Scientist: The target is a bacterial thiol peroxidase, with this sequence: MTTERTGIITFKGNGLTLLGTPAGVGDKAPSFNVLANDLSPRTLGDYKGKVVIISAVPSLDTGVCDMETRRFNQEAANLGEDVKILTVSCDLPFAQARWCGAAGVQAVETLSDHKDLSFGMAYGVVIKELRLLTRAVFVVDRNGTITHAQIVPEVTTEPDYAGAIAAAKKAI

The starting minibinder has this sequence: SLYDLMALLDEKLNEGDLKTAKIPLDFIEMVLANRSDPRVYVERLREVLANFRAYRRRNPNPADAPEQDRIARQLEELIAAAAQ

The two are predicted to dock like this:
């Protein structure tokens, strides 16, 4: 049974409940099964050999999620081909594809956890009250170890980009 | 998934769970303020408001009425903004 965790996140100051098993620095990154924009499945193993930044967001349709994904897309050039950047949300794959097209985002891969909440439950980032992912950033090194983990305390605020990027560069 | 949040809102309002209902309502409001074409959701939001008003008529609760009024006004304002 997954323990419900309170006191970790707020939405506009209102406390929310996280579901799933927390994942932290030093843990082996949990596996997941999510959908790419073309409906093909993706697992963490598909990125073997890469440093992976995983940006979990509630929905690409919000302003902060939009800014976060655009910021990581801009940073992709500076990080090079050794780093893969994933944005995971519960948006449907075709909605994520339309967002990517409209936003001009090509370097960040958007992945949908809408079907099973596989990623959300494995990383402990499901918001019980919304059935969406909270805002969180994980960095996974080439050996599959989490080297950075941040659950953003207020869902409407941006994550620590500098911390995530520094962790990814160090893991190259 | 916005329609899923609207279904959740509808469900919680029709259970009388106003505290839980406010969370998806506030999130829907935030998302629609950022959307370029919120008009596609107006009909669904009107259904949610209509169902809530029907629930209130069948289940009068004076202790809840002030919060129910606030929620109804929030939905009315959201519908008006989305329809513009």
């Amino acid at each position: 049974m997954t323990t419900e965790r309170t006191g970790i996140i707020t939405f506009k100051g209102n406390g929310l409940t996280l579901l799933g098993t927390p994942a932290g620095v030093g843990d082996k990154a949990p596996s997941f099964n999510v959908l790419a924009n073309d409906l093909s499945p993706r697992t963490l193993g598909d990125y073997k050999g890469k440093v992976v930044i995983i940006s979990a967001v509630p929905s690409l349709d919000t302003g902060v999620c939009d800014m976060e994904t655009r910021r990581f897309n801009q940073e992709a050039a500076n990080l090079g081909e050794d780093v893969k950047i994933l944005t995971v949300s519960c948006d449907l794959p075709f909605a994520q594809a339309r967002w990517c097209g409209a936003a001009g985002v090509q370097a960040v891969e958007t992945l949908s956890d809408h079907k099973d909440l596989s990623f959300g439950m494995a990383y402990g980032v499901v918001i019980k009250e919304l059935r969406l992912l909270t805002r969180a950033v994980f960095v996974v090194d080439r050996n599959g170890t989490i080297t950075h983990a941040q659950i953003v305390p207020e869902v409407t605020t941006e994550p620590d980009y500098a911390g995530a990027i520094a962790a990814a560069k160090k893991a190259i | 998934s916005l329609y899923d949040l609207m279904a959740l809102l509808d469900e919680k309002l029709n259970e009388g769970d106003l505290k839980t209902a406010k969370i998806p309502l506030d999130f829907i409001e935030m998302v629609l303020a950022n959307r370029s074409d919120p008009r596609v959701y107006v009909e669904r939001l009107r259904e949610v408001l209509a169902n809530f008003r029907a629930y209130r008529r069948r289940n009068p609760n004076p202790a809840d009425a002030p919060e129910q009024d606030r929620i109804a006004r929030q939905l009315e304002e959201l519908i008006a903004a989305a329809a513009q």

Colleague: All structures and outcomes discussed here are a model's predictions, plausible but untested by experiment.

Scientist: What does P24V do to the binder?

Colleague: It outperforms the starting design in silico and becomes the template for further substitutions. Proline and valine at this helix 2 position both only graze target Glu129 and Leu130. The contacts change on helix 1: binder Leu8 replaces Leu5 against target Leu130, and binder Glu11 forms a salt bridge with target Arg131, which also has binder Lys12 nearby. Removing a helical proline may let the two helices settle differently.

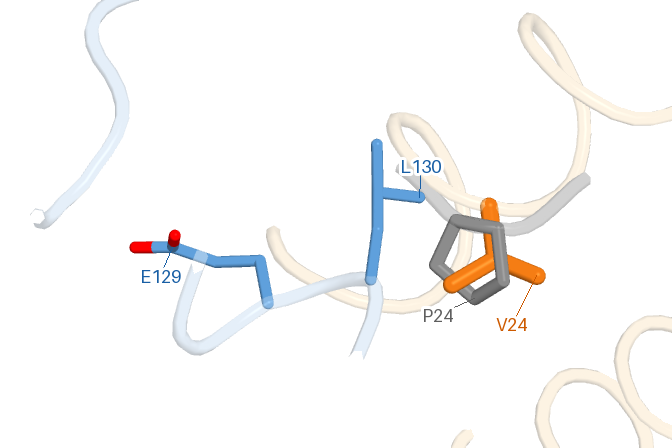
P24V is shown beside target Glu129 and Leu130, with the old side chain gray, the new one orange and target residues blue. Only one of the repeated predictions is pictured each time, with dashes for its possible hydrogen bonds; the text follows the consensus of the predictions, so the two can differ.

Scientist: How about D26E with N34S?

Colleague: The score is essentially unchanged, so the template stays. Binder Glu26 still rests on target Phe11 and adds a hydrogen bond to Asn14. Binder position 34 stays against target Thr62, while its hydrogen bond moves from the backbone of Asp61 to that of Gly63.

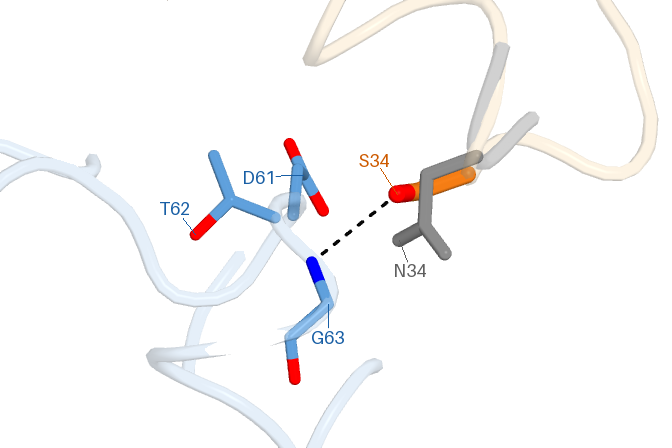
N34S is shown with target Asp61, Thr62 and Gly63.

Scientist: And K12V?

Colleague: It ties with the template in silico and is not kept. Binder Lys12 lies near the similarly positive target Arg131, whereas valine makes no lasting contact. Removing that apparent repulsion brings no evident benefit.

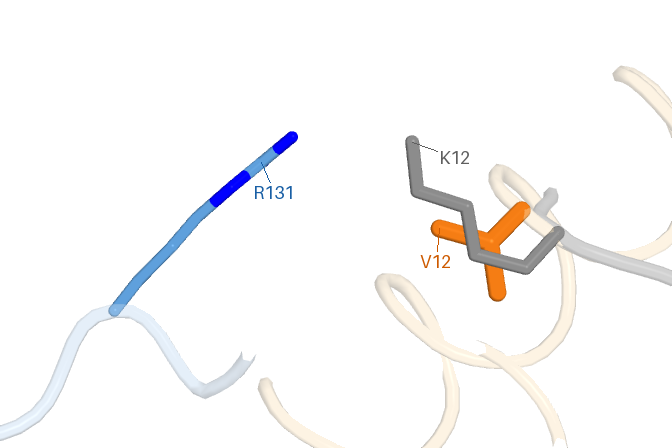
K12V is shown with target Arg131.

Scientist: What happens with R35M?

Colleague: Predicted binding is about the same, and arginine stays. Methionine gives up the salt bridge from this binder loop to target Asp61, suggesting that the pair contributes little.

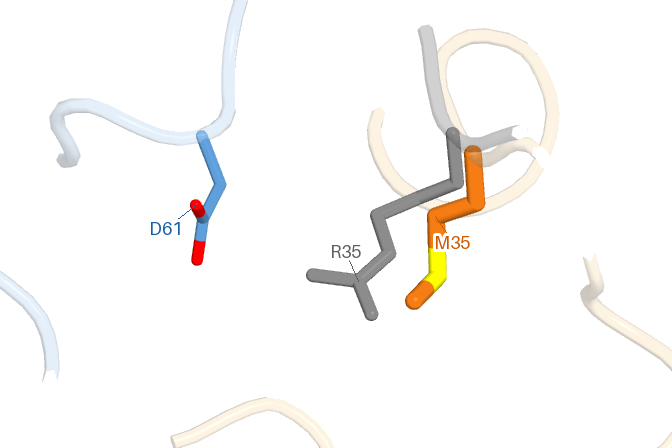
R35M is shown with target Asp61.

Scientist: What about T20H together with D26F?

Colleague: That variant is far inferior by the score. In the template, binder Thr20 brushes target Glu129 and binder Asp26 lies against target Phe11. With both replaced, the model cannot place the binder reliably. The larger rings may crowd this face of helix 2, but neither can be blamed individually.

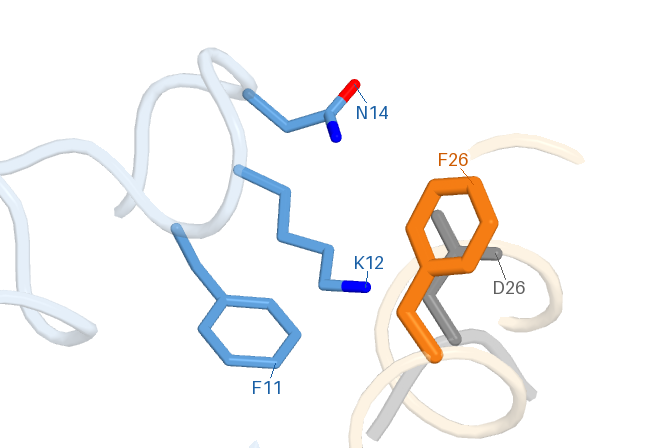
D26F is shown with target Phe11, Lys12 and Asn14.

Scientist: How do F27W and D69N fare?

Colleague: This variant is predicted to bind more tightly, and both substitutions enter the template. Like phenylalanine, binder Trp27 nestles among target Phe11, Pro58, Leu130 and Leu132, but it reaches Val155 in place of Thr62. The larger ring plausibly fills this hydrophobic patch better, even though binder Met30 and Asn34 lose their packing on target Thr62, and Asn34 its hydrogen bond to target Asp61. Position 69, on helix 4, has no stable target contact either way, so tryptophan is the likelier cause, though this variant doesn't isolate it.

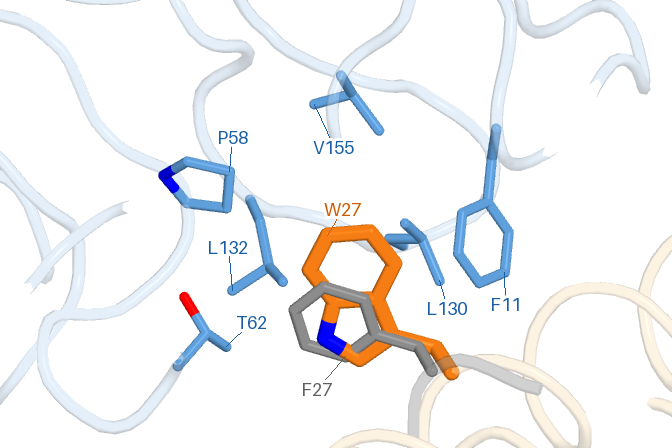
F27W is shown with target Phe11, Pro58, Thr62, Leu130, Leu132 and Val155.

Scientist: What does L8Y do?

Colleague: It underperforms the template in silico by a wide margin. Binder Leu8 sits against target Leu130 and Arg131. Tyrosine keeps the Arg131 contact and hydrogen-bonds to the backbone of target Lys128, but leaves Leu130. A polar bond seems a poor exchange for that hydrophobic fit.

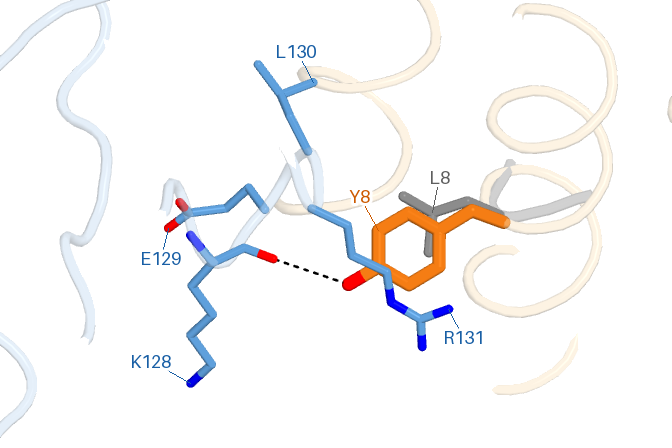
L8Y is shown with target Lys128, Glu129, Leu130 and Arg131.

Scientist: And V24I with M30E?

Colleague: Binding is predicted to be much weaker. Isoleucine, like valine, hardly reaches the target. Binder Glu30 trades methionine's packing on target Phe11 for a salt bridge with target Lys12, while binder Trp27 and Asn34 pick up target Thr62. Losing nonpolar cover on Phe11 may outweigh those gains, although a cost from isoleucine can't be excluded.

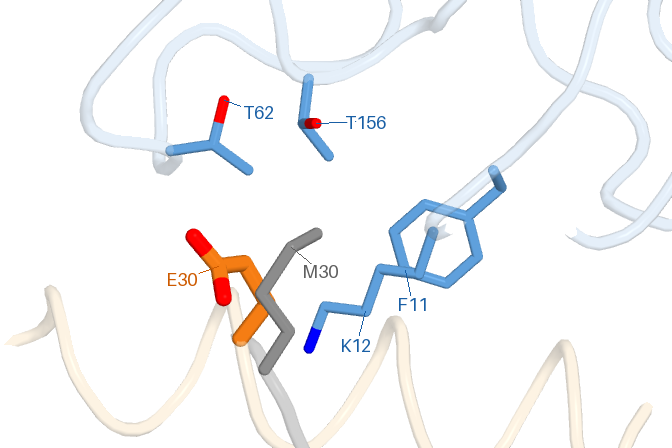
M30E is shown with target Phe11, Lys12, Thr62 and Thr156.

Scientist: What comes of L8E plus T20K?

Colleague: By the score it is greatly inferior, and no dependable bound arrangement emerges. The template has binder Leu8 against target Leu130 and Arg131, and binder Thr20 against target Glu129. Lysine might seem suited to that glutamate, but a charge in place of Leu8 is probably costly. The two effects can't be separated here.

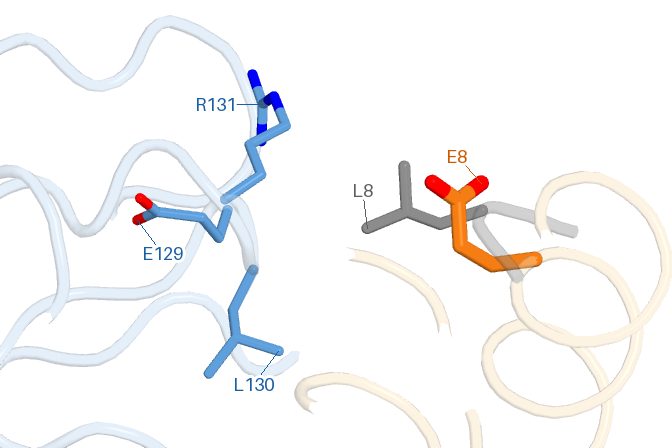
L8E is shown with target Glu129, Leu130 and Arg131.

Scientist: What about M30N alone?

Colleague: It underperforms in silico. The shorter, polar asparagine only skims target Phe11 and Lys12, where methionine lay against the Phe11 ring. As a lone substitution, it supports the idea that binder position 30 needs nonpolar reach.

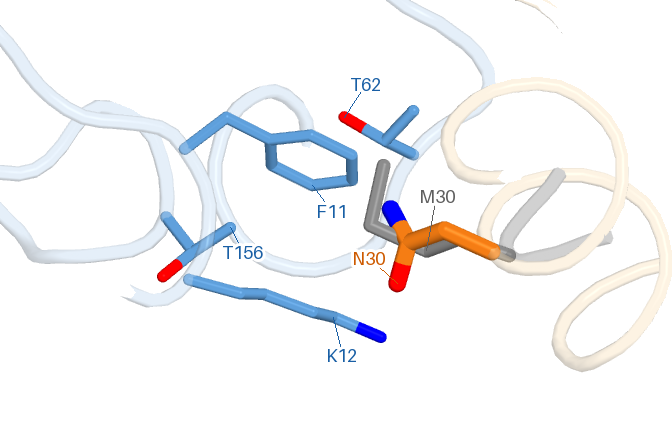
M30N is shown with target Phe11, Lys12, Thr62 and Thr156.

Scientist: How does E11R with D26S compare?

Colleague: It is predicted to bind more weakly than the template. Reversing the charge at binder position 11 removes the salt bridge to target Arg131, and binder Leu8 and Lys12 also lose touch with that arginine. Binder Ser26 still meets target Phe11, so the helix 1 losses are the more probable explanation.

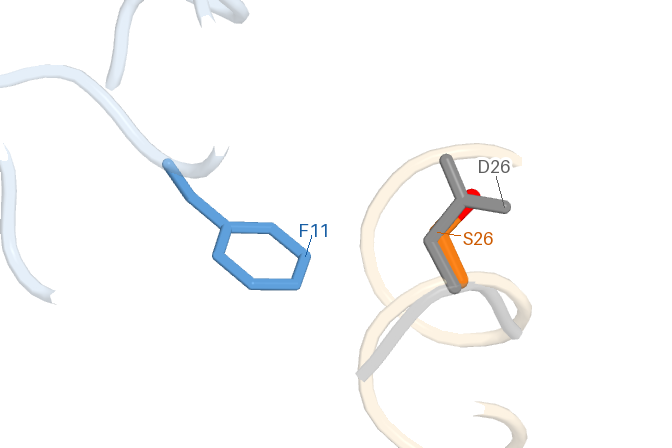
D26S is shown with target Phe11.

Scientist: And L8E paired with D26A?

Colleague: This pair underperforms heavily in silico. Binder Ala26 retains the contact with target Phe11, but binder Glu8 leaves target Leu130 and Arg131 and merely grazes Glu129. Binder Glu11 loses its salt bridge too. I infer that Leu8 helps hold helix 1 against the target.

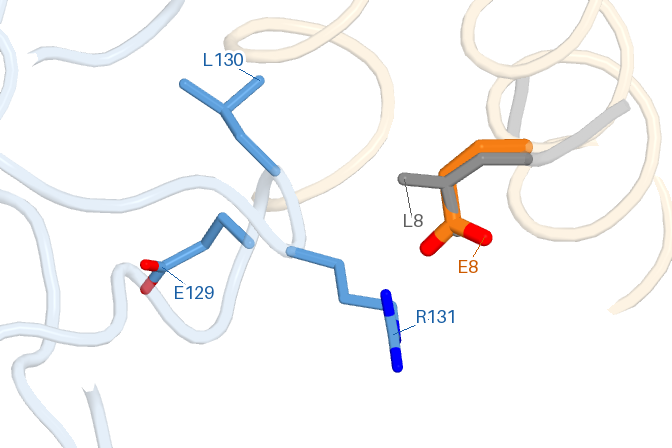
L8E is shown with target Glu129, Leu130 and Arg131.

Scientist: What do V24T and W27F give?

Colleague: They give a variant that is far inferior by the score. Binder Phe27 swaps target Val155 for Thr62, and binder Met30 and Asn34 recover their earlier contacts around target Asp61 and Thr62. Binder Thr24 brushes only target Leu130, and neighbouring Ile23 comes off target Glu129. Both the smaller ring and the more polar threonine could contribute.

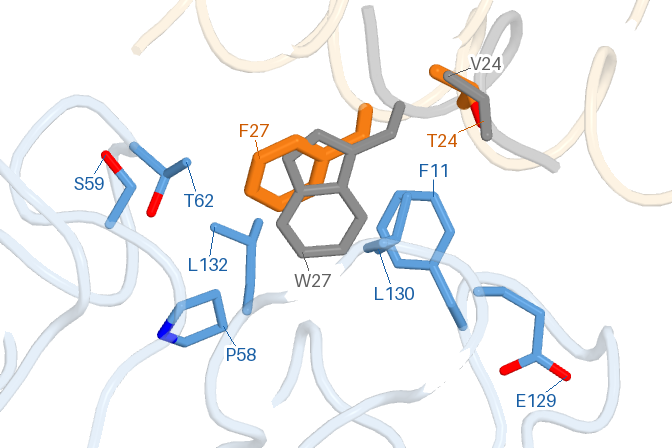
W27F and V24T are shown with target Phe11, Pro58, Ser59, Thr62, Glu129, Leu130 and Leu132.

Scientist: What about K19R with N34E?

Colleague: That variant is superior by the score and becomes the template. Binder Lys19 has no persistent contact, but Arg19 forms a salt bridge with target Glu129 and a hydrogen bond to the backbone of target Gly15, as its broad guanidinium group allows. At binder position 34, asparagine's glancing contacts give way to a hydrogen bond from glutamate to the backbone of target Gly63. Either or both may help secure helix 2.

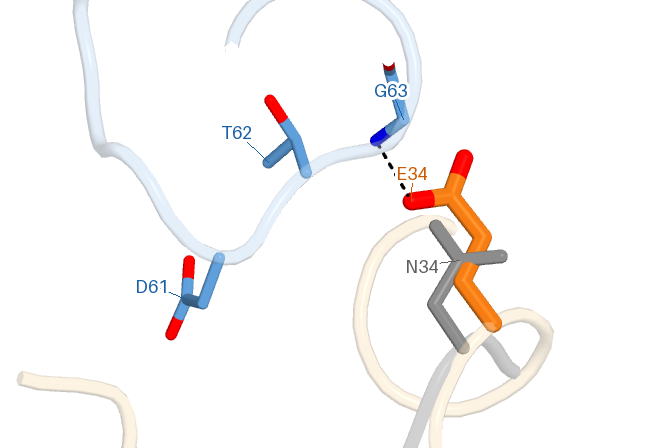
N34E is shown with target Asp61, Thr62 and Gly63.

Scientist: How do L5D and L8M do?

Colleague: Predicted binding is weaker. Binder Asp5 loses leucine's faint contact with target Leu130, and binder Met8 only skims target Glu129 instead of resting on Leu130 and Arg131. Binder Glu11 loses its salt bridge, and Trp27 shifts from target Val155 to Thr62. Hydrophobicity alone may not suffice at position 8, though the new aspartate could share the blame.

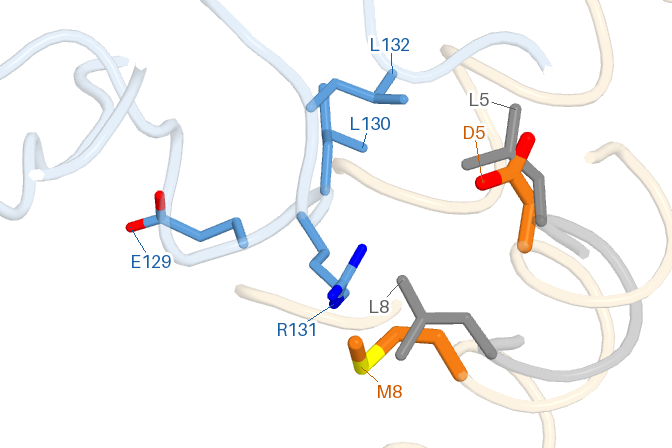
L8M and L5D are shown with target Glu129, Leu130, Arg131 and Leu132.

Scientist: And R19M with M30V?

Colleague: In silico it underperforms the template severely. Binder Met19 loses arginine's links to target Gly15 and Glu129. Binder Val30 still meets target Phe11, but not target Lys12, which methionine also contacts in this template. Lost polar bonds and shorter reach probably both matter.

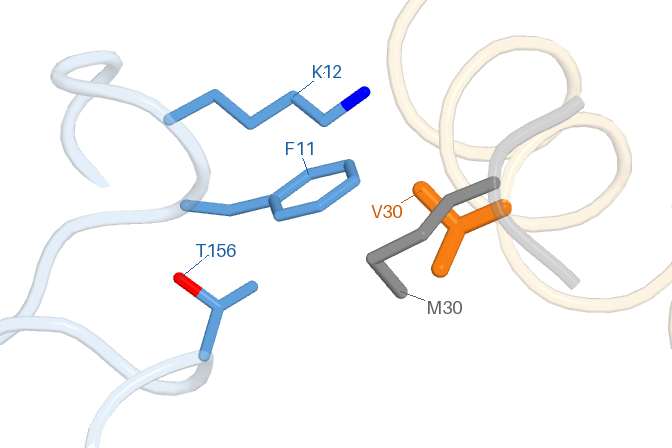
M30V is shown with target Phe11, Lys12 and Thr156.

Scientist: What happens with R19S and W27F?

Colleague: The variant is inferior by the score, so the template stands. Binder Ser19 makes neither of arginine's bonds, and binder Phe27 keeps most of the hydrophobic patch but misses target Val155. Either loss could account for the decline.

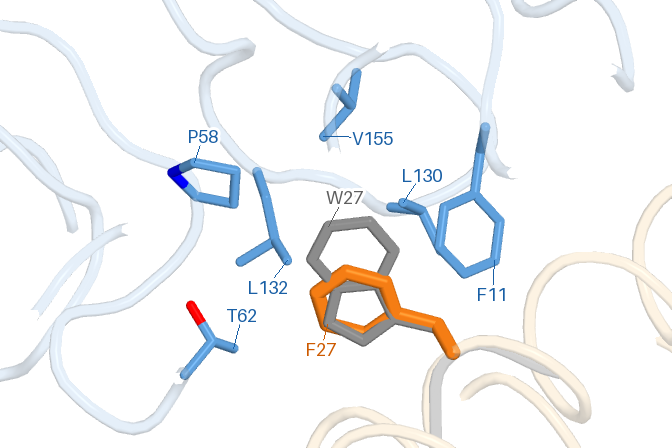
W27F is shown with target Phe11, Pro58, Thr62, Leu130, Leu132 and Val155.

Scientist: Which design is best overall?

Colleague: The one carrying K19R, P24V, F27W, N34E and D69N. It far outperforms the starting design in silico, and its interface is modelled with confidence. Its sequence is: SLYDLMALLDEKLNEGDLRTAKIVLDWIEMVLAERSDPRVYVERLREVLANFRAYRRRNPNPADAPEQNRIARQLEELIAAAAQ

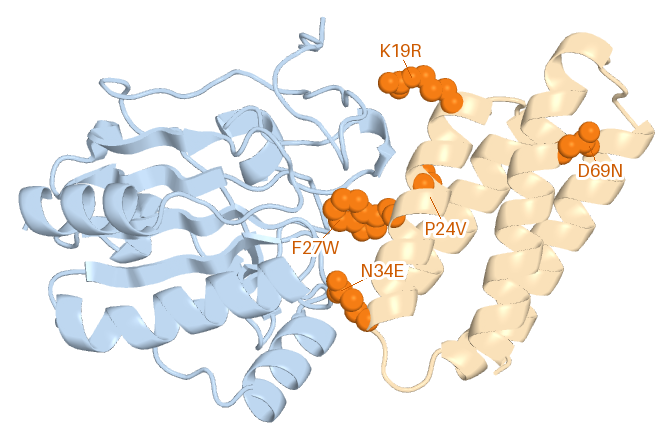
The final complex is shown with the target pale blue, the binder pale orange and side chains that differ from the start as orange spheres.

Scientist: So what does this target want from a binder?

Colleague: The predictions favor a hydrophobic centre on helix 2. That means a large aromatic, Trp27, among target Phe11, Pro58, Leu130, Leu132 and Val155, and a long nonpolar Met30 over target Phe11. Binder Ile23 covers target Leu16, Glu129 and Leu130, though no variant tests it, and valine is preferred to proline at position 24. On helix 1, they favor Leu8 against target Leu130 and an acidic Glu11 facing target Arg131.

Around that centre, they favor binder Arg19 reaching target Gly15 and Glu129, together with binder Glu34 bonding to the backbone of target Gly63. Binder positions 12 and 35 appear tolerant. They disfavor tyrosine at position 8 and asparagine at 30 and, judging from paired substitutions, glutamate at either site, a smaller ring at 27, loss of Arg19 or Glu11, and bulky rings at both 20 and 26. At positions 8 and 30, a new polar bond does not appear to repay lost hydrophobic packing.